The target is PTS lactose/cellobiose transporter subunit IIA from Eubacteriales.

Target sequence: MTLEELNGQAMEMIVHSGNGRNMLNQALDALYDGDEETYEAKMTEAKKEMQTAHAAQTKVLQETITDPEAKPDILFTHAQDTLMTVMSEINTARHLAKIMKKLKEIANGK

Starting minibinder sequence: SPDDKGLDEVLQEVLKLFANNVSKEEAKAVEKEIKEKTEGFSALDRIIEGLKIMKRSLEKEAESASPNRRIGINQMIEVLKALIKVLEAMQ

Folding the sequences together gives this model.
Amino acid sequence: MTLEELNGQAMEMIVHSGNGRNMLNQALDALYDGDEETYEAKMTEAKKEMQTAHAAQTKVLQETITDPEAKPDILFTHAQDTLMTVMSEINTARHLAKIMKKLKEIANGK
Amino acid sequence: SPDDKGLDEVLQEVLKLFANNVSKEEAKAVEKEIKEKTEGFSALDRIIEGLKIMKRSLEKEAESASPNRRIGINQMIEVLKALIKVLEAMQ
Repeated sequence: MTLEELNGQAMEMIVHSGNGRNMLNQALDALYDGDEETYEAKMTEAKKEMQTAHAAQTKVLQETITDPEAKPDILFTHAQDTLMTVMSEINTARHLAKIMKKLKEIANGK
Repeated sequence: SPDDKGLDEVLQEVLKLFANNVSKEEAKAVEKEIKEKTEGFSALDRIIEGLKIMKRSLEKEAESASPNRRIGINQMIEVLKALIKVLEAMQ
């Protein structure tokens, strides 16, 4: 994999992770407003963006493993950090949605 | 009561999420602080105070975090603020 190809994949990771984060933020806004339908739609869009970002990461990692001359650079390291951070944020949002639903049940059970 | 058990379970779930955002040492310190400061509290008052303690810990963590990590921490802080608001309305 050339440096130009590596940078292209790293940019795909950054762009799609950023899109995923934008969708996640919209999902959280919907969650706080009680709009479960929009929340689910935006979480689905966020996951789809992250799948695209992960595919780019997988391609780089597979070609790095098979090419002893291939070395990750600072851009790819940043791209990987961004992707992993957004995945963590998405997982936290899923747990938050479950917590919010449980709190609603407790409040209505009084 | 069943509602008290549910609120304590929520507190434990939020603590697990919180622990992913700080060191093991800070997570243990926060758990200890919650236990000490909420002794004798109702379950509702305990979870509210616990969330506030976790929020303060995250605010401090954000000061030294990398830009990407800070964004995630700030999202967790906004989550805790929203939970506190909902729970305070139940008082």

All structures and changes in binding described here are computed predictions, not measurements.

## Step 1

The binder edit Asp3→Arg, in helix 1, is expected to leave affinity about the same. Both side chains rest against target Ile106, suggesting that charge matters little here. The starting design remains the parent, the best design so far and the basis for the next edit.

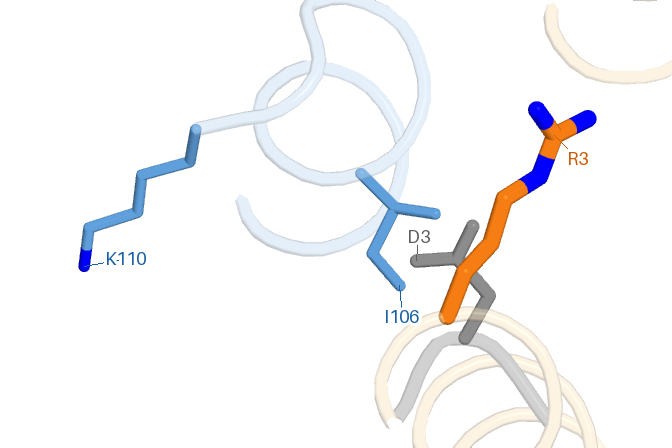
Asp3→Arg near target Ile106 and Lys110, with the old side chain in gray, the new one in orange and target residues in blue. Each close-up shows one of several predicted models, with close polar atoms joined by dashes; the text counts only contacts that most of the models share.

## Step 2

Asn68→Phe, in helix 4, is disfavored by the calculation. Asparagine hydrogen-bonds to target Thr82, which a phenyl ring cannot do. Losing that bond may be the cost, but the variant cannot be placed reliably on the target. The edit is dropped.

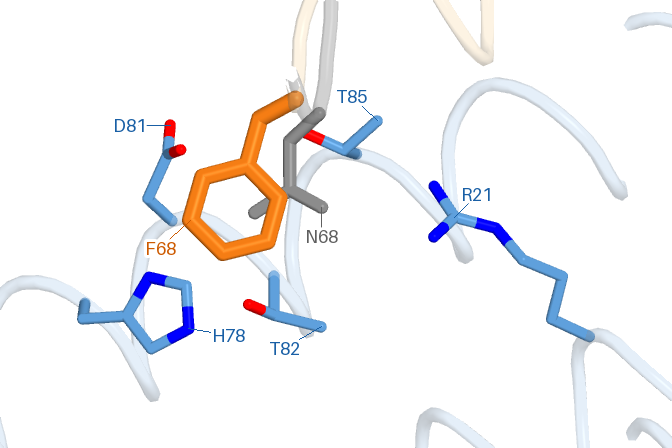
Asn68→Phe, overlaid on the parent's pose, near target Arg21, Asp81 and Thr82.

## Step 3

Together, Gln75→Tyr and Met90→Phe in helix 4 are expected to reduce affinity. In the parent, Gln75 hydrogen-bonds to target Asn25 and lies against Glu89, while Met90 meets target Ala107. Rigid rings may fit poorly where flexible chains sit, but the variant's binding mode is uncertain and the edits' effects cannot be separated. Neither is kept.

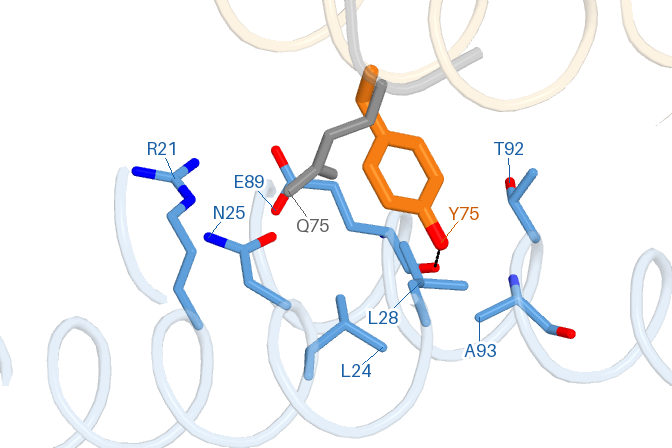
Gln75→Tyr among target residues including Asn25, Leu28 and Glu89.

## Step 4

The calculation strongly disfavors Glu13→His in helix 1 combined with Val79→Arg in helix 4. The original residues contact target Ile99 and Leu96, respectively. A long, charged arginine plausibly suits the hydrophobic surface at Leu96 poorly, although no dependable structure supports this and histidine may contribute. The parent stays.

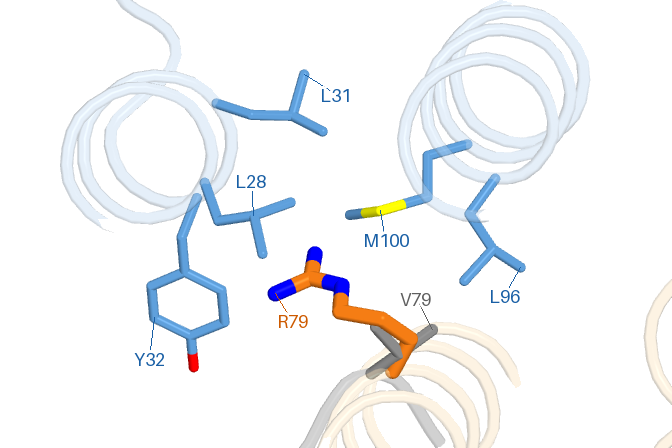
Val79→Arg near target Leu28, Tyr32, Leu96 and Met100.

## Step 5

Pairing Glu9→Tyr in helix 1 with Asn68→Gln is expected to reduce affinity sharply. Tyrosine cannot keep Glu9's salt bridge to target Lys102, and the longer glutamine may misplace the amide that bonds to target Thr82. With the new contacts unresolved, either explanation is tentative. Both edits are discarded.

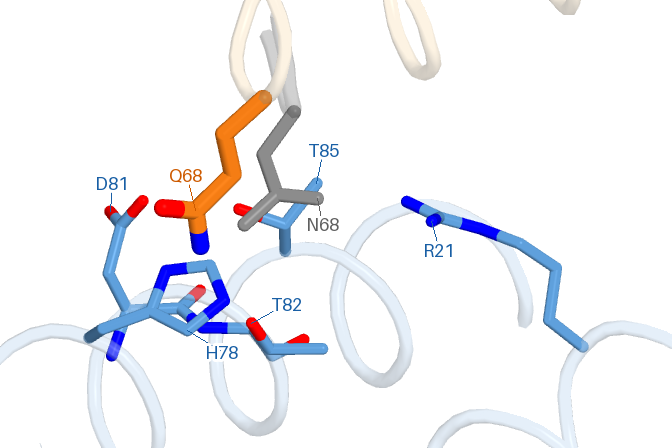
Asn68→Gln, superimposed on the parent's pose, near target Arg21, Thr82 and Thr85.

## Step 6

Leu87→Tyr, in helix 4, is strongly disfavored and is not retained. Leucine sits against target Leu103, where there may be too little room for a bulky phenol ring. Crowding is only an inference, since the calculation finds no convincing placement for this variant.

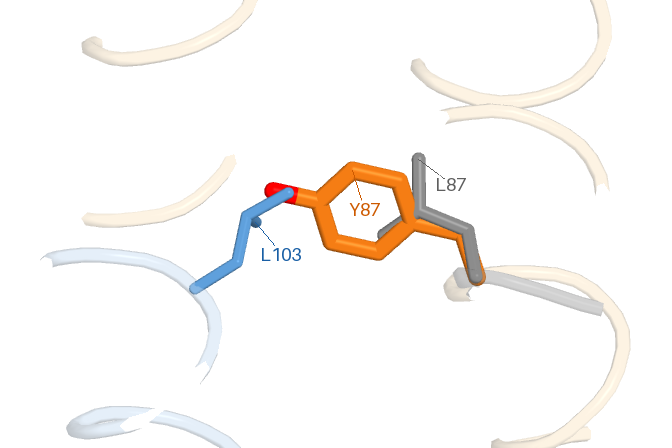
Leu87→Tyr, overlaid on the parent's pose, beside target Leu103.

## Step 7

Met90→Tyr is expected to reduce affinity, so the parent stands. Methionine touches target Ala107 from the end of helix 4, whereas the tyrosine's position is uncertain. This result and step 3 are both consistent with a site that prefers a flexible chain to a ring.

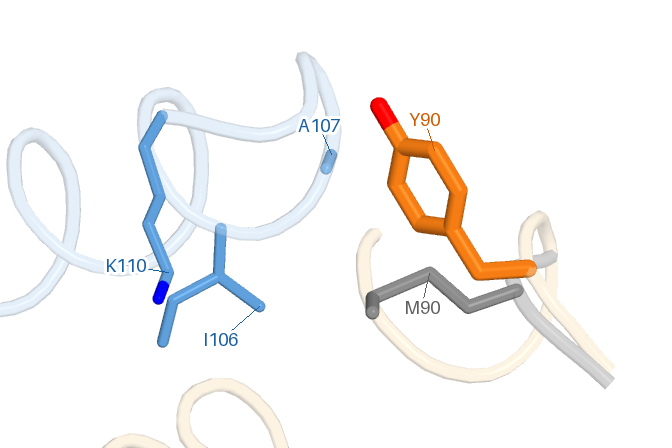
Met90→Tyr near target Ile106, Ala107 and Lys110.

## Step 8

The calculation is indifferent to Asp3→Gln with Ile71→Asn, and neither is carried forward. Binder position 3 still touches target Ile106, and position 71, in helix 4, still lies against target Arg21. The latter contact apparently does not require a hydrophobic side chain.

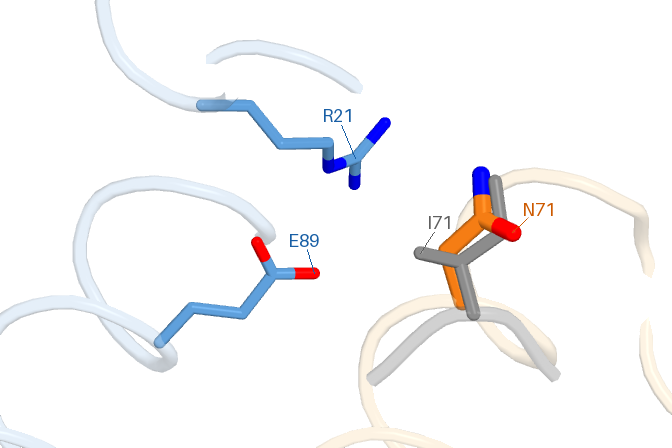
Ile71→Asn near target Arg21 and Glu89.

## Step 9

Glu13→Lys leaves predicted affinity essentially unchanged. Lysine preserves the contact with target Ile99 but brings a positive charge close to target Lys102. The flexibility of both lysines may soften the repulsion. The parent keeps glutamate.

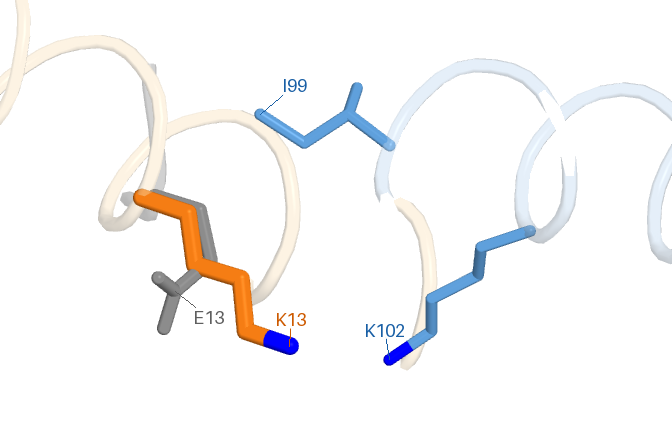
Glu13→Lys beside target Ile99 and Lys102.

## Step 10

Glu9→Gln is neither favored nor disfavored, and is not adopted. The salt bridge to target Lys102 disappears with no lasting contact in its place, and binder Glu13 loses touch with target Ile99. The bridge seems dispensable, although a new contact between binder Leu83 and Ile99 may compensate.

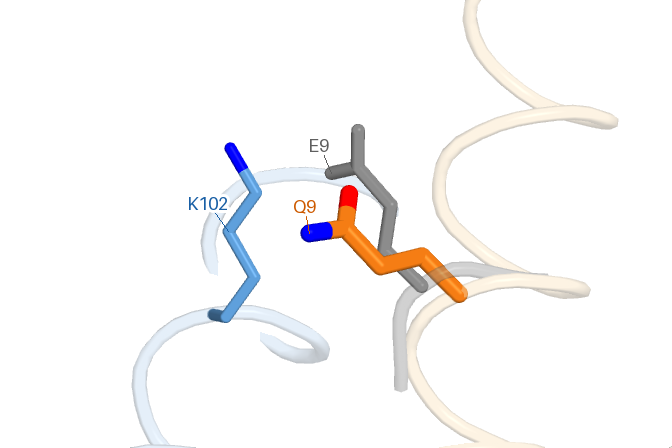
Glu9→Gln beside target Lys102.

## Step 11

With Gln75→Arg, affinity is expected to stay about the same. Arginine keeps the hydrogen bond to target Asn25 and forms a salt bridge with Glu89, but also approaches the target's positively charged Arg21. Attraction and repulsion may cancel. Glutamine is retained.

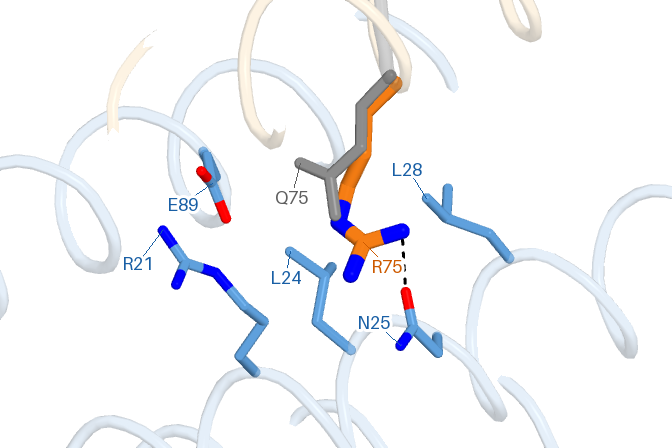
Gln75→Arg near target Arg21, Asn25 and Glu89.

## Step 12

Glu78→Lys, in helix 4, is expected to enhance affinity. Glutamate only grazes target Tyr32, whereas lysine lies along target Leu28 and forms a salt bridge with Asp29. A hydrocarbon stem ending in a positive charge plausibly suits this pairing of hydrophobic and acidic residues. Elsewhere, binder Glu13 gains a salt bridge to target Lys102, and binder Gly72 loses its backbone hydrogen bond to target Glu89. This variant becomes the parent.

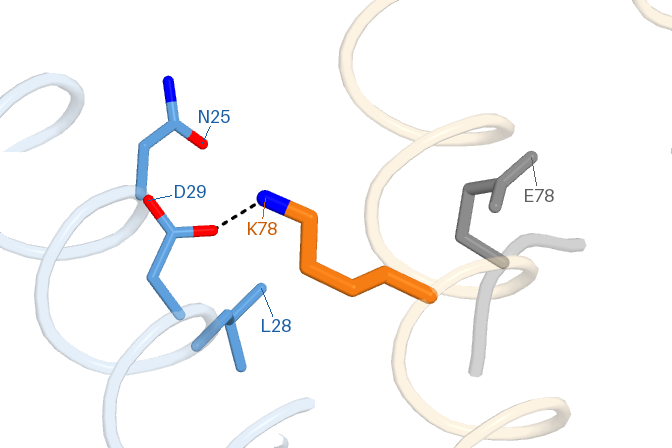
Glu78→Lys near target Asn25, Leu28 and Asp29.

## Step 13

Leu87→Ala is strongly favored by the calculation. Alanine gives up most of leucine's contact with target Leu103, and the neighboring binder residue Val86 now meets that side chain. Given the large predicted loss with tyrosine in step 6, the likely reading is that less bulk at position 87 lets helix 4 seat better. Ala87 joins Lys78 in the parent.

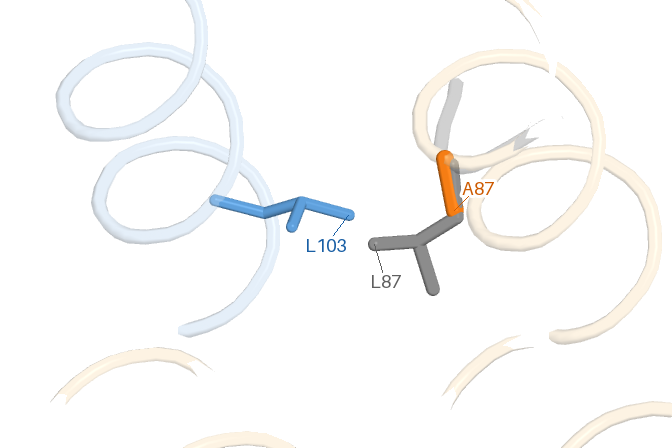
Leu87→Ala beside target Leu103.

## Step 14

Ile71→Leu makes no appreciable difference to predicted affinity and is set aside. Either isomer rests on target Arg21, in keeping with the tolerance seen in step 8. The variant loses the current parent's hydrogen bond from Gln75 to target Glu89 and its contact from Met76 to target Leu96, without evident cost.

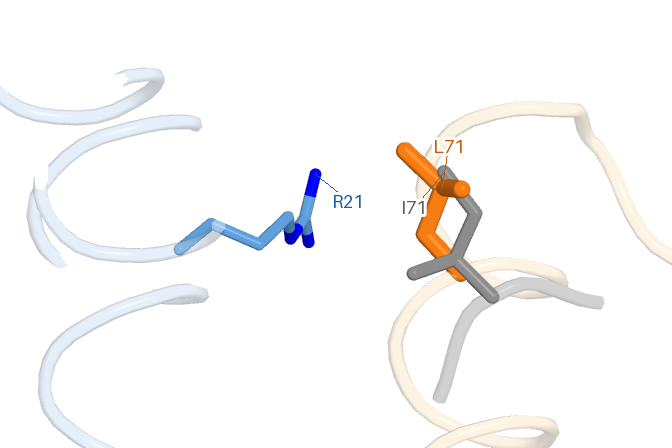
Ile71→Leu beside target Arg21.

## Step 15

The combination of Asp3→Tyr and Glu13→Tyr is disfavored. Tyr3 reaches target Lys110 as well as Ile106, while Tyr13 stays on target Ile99 but forfeits the salt bridge to Lys102. That loss could matter, as could the loss of binder Gln75's hydrogen bond to target Glu89, but steps 9 and 14 tolerate similar changes. The contacts do not settle the cause, and neither edit is kept.

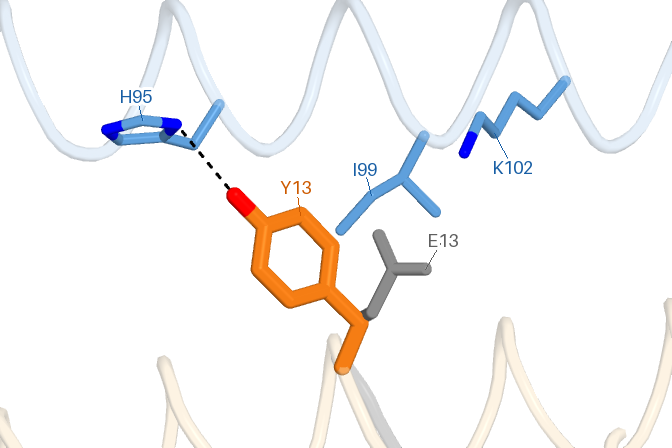
Glu13→Tyr near target His95, Ile99 and Lys102.

## Step 16

Gln75→Arg, now made alongside Lys78 and Ala87, is expected to reduce affinity. Arginine again bonds to target Asn25 and pairs with Glu89 close to Arg21, while binder Asn68 and Ile71 lose their contacts with Arg21. Unlike in step 11, the parent's glutamine already hydrogen-bonds to both Asn25 and Glu89, so arginine may add too little to offset the repulsion. The parent is unchanged.

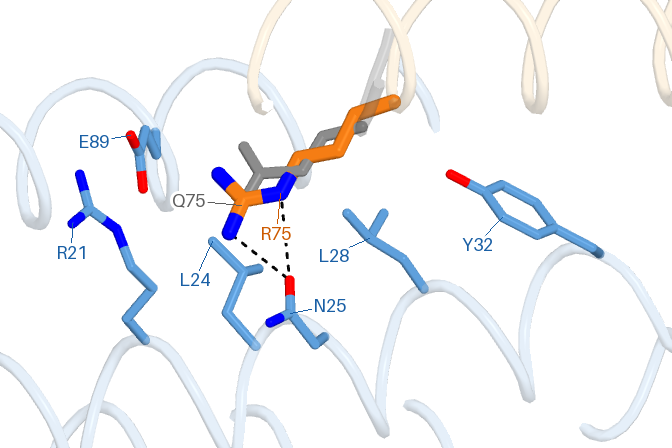
Gln75→Arg near target Arg21, Asn25, Leu28 and Glu89.

## Step 17

The calculation disfavors Gln75→Arg with Met76→Phe, its neighbor in helix 4. Arg75 pairs with target Glu89 and hydrogen-bonds to the backbone of Arg21, but gives up Asn25 and remains near Arg21's charge. Phe76 touches target Thr92 in addition to Leu96. The wider contact does not appear to rescue the arginine, and both edits are dropped.

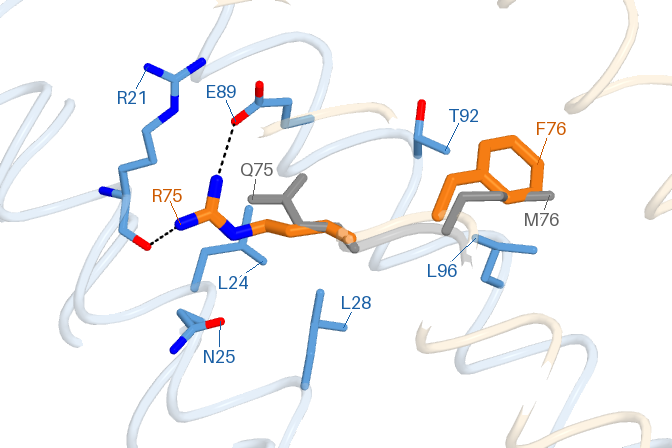
Gln75→Arg and Met76→Phe near target Arg21, Glu89, Thr92 and Leu96.

## Step 18

Asp3→Arg together with Val79→Gly is expected to enhance affinity. Both positions largely withdraw from their target partners, Ile106 and Leu96 respectively, and binder Leu83 gains contact with target Ile99. Because Asp3→Arg alone is neutral in step 1, glycine may be responsible, perhaps letting helix 4 settle closer despite its low helix propensity. That test used a different parent, however, so the gain belongs to the pair. Both edits pass into the parent.

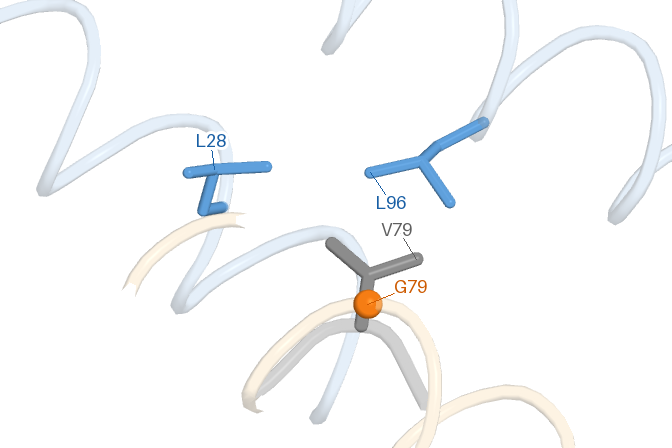
Val79→Gly near target Leu28 and Leu96.

## Step 19

Leu83→Trp is expected to reduce affinity greatly and is rejected. Leucine nestles among target Ile99, Met100 and Leu103. Tryptophan also reaches Leu96, but binder Met76 loses that residue and binder Gln75 separates from target Glu89. The large indole may wedge the adjoining part of helix 4 away from the target.

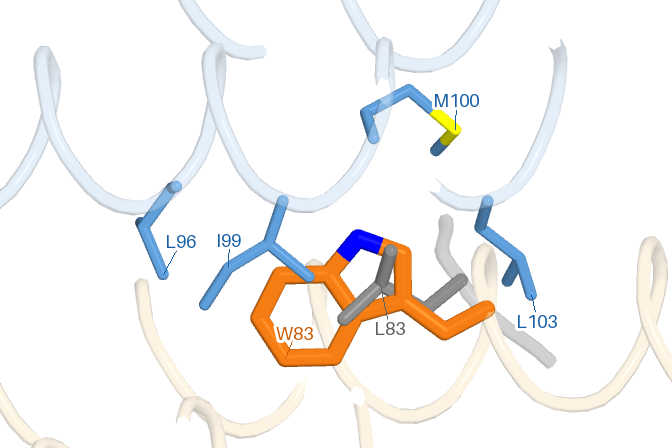
Leu83→Trp among target Leu96, Ile99, Met100 and Leu103.

## Final design

The best design is that of step 18: SPRDKGLDEVLQEVLKLFANNVSKEEAKAVEKEIKEKTEGFSALDRIIEGLKIMKRSLEKEAESASPNRRIGINQMIKGLKALIKVAEAMQ

It carries Asp3→Arg, Glu78→Lys, Val79→Gly and Leu87→Ala. The calculation strongly favors it over the starting design, and its interface is predicted with confidence.

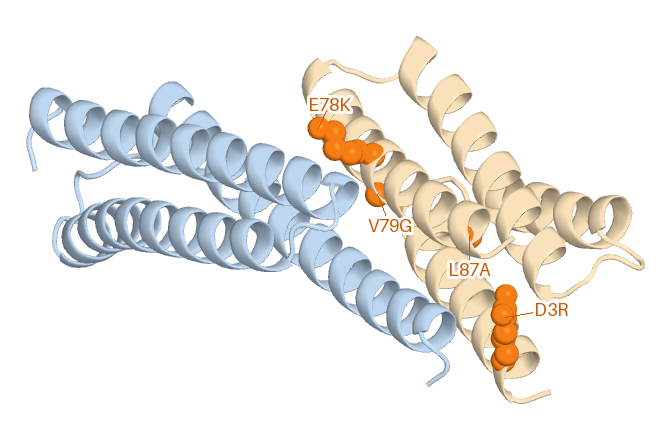
The final complex, with the target in pale blue, the binder in pale orange and side chains that differ from the start as orange spheres.

## What the target wants from a binder

The predictions favor moderately sized nonpolar side chains along the target's helical face from Leu96 to Ala107. Binder helix 4 supplies Met76, Leu83, Val86 and Met90, supported by Leu7, Val10, Val14 and Leu17 in helix 1. Small residues are favored beside these contacts: alanine at 87 and, less certainly, glycine at 79.

Among polar contacts, the calculation prefers lysine at binder position 78, facing target Leu28 and Asp29. It also favors retaining the amides of binder Gln75, bonded to target Asn25 and Glu89, and binder Asn68, bonded in the final design to target Arg21. Binder Lys81, Ala82 and Lys85 gather around target Tyr32 but are untested. Binder Glu9 and Glu13 pair with target Lys102, though each tolerates a polar substitution in the starting design, and positions 3 and 71 accept several side chains.

The predictions argue against aromatic rings at binder positions 68, 83, 87 and 90, against arginine at 75 once glutamine bonds to both its partners, and possibly against arginine at 79. On this surface they favor side chains that fit the available space over larger ones that touch more of the target.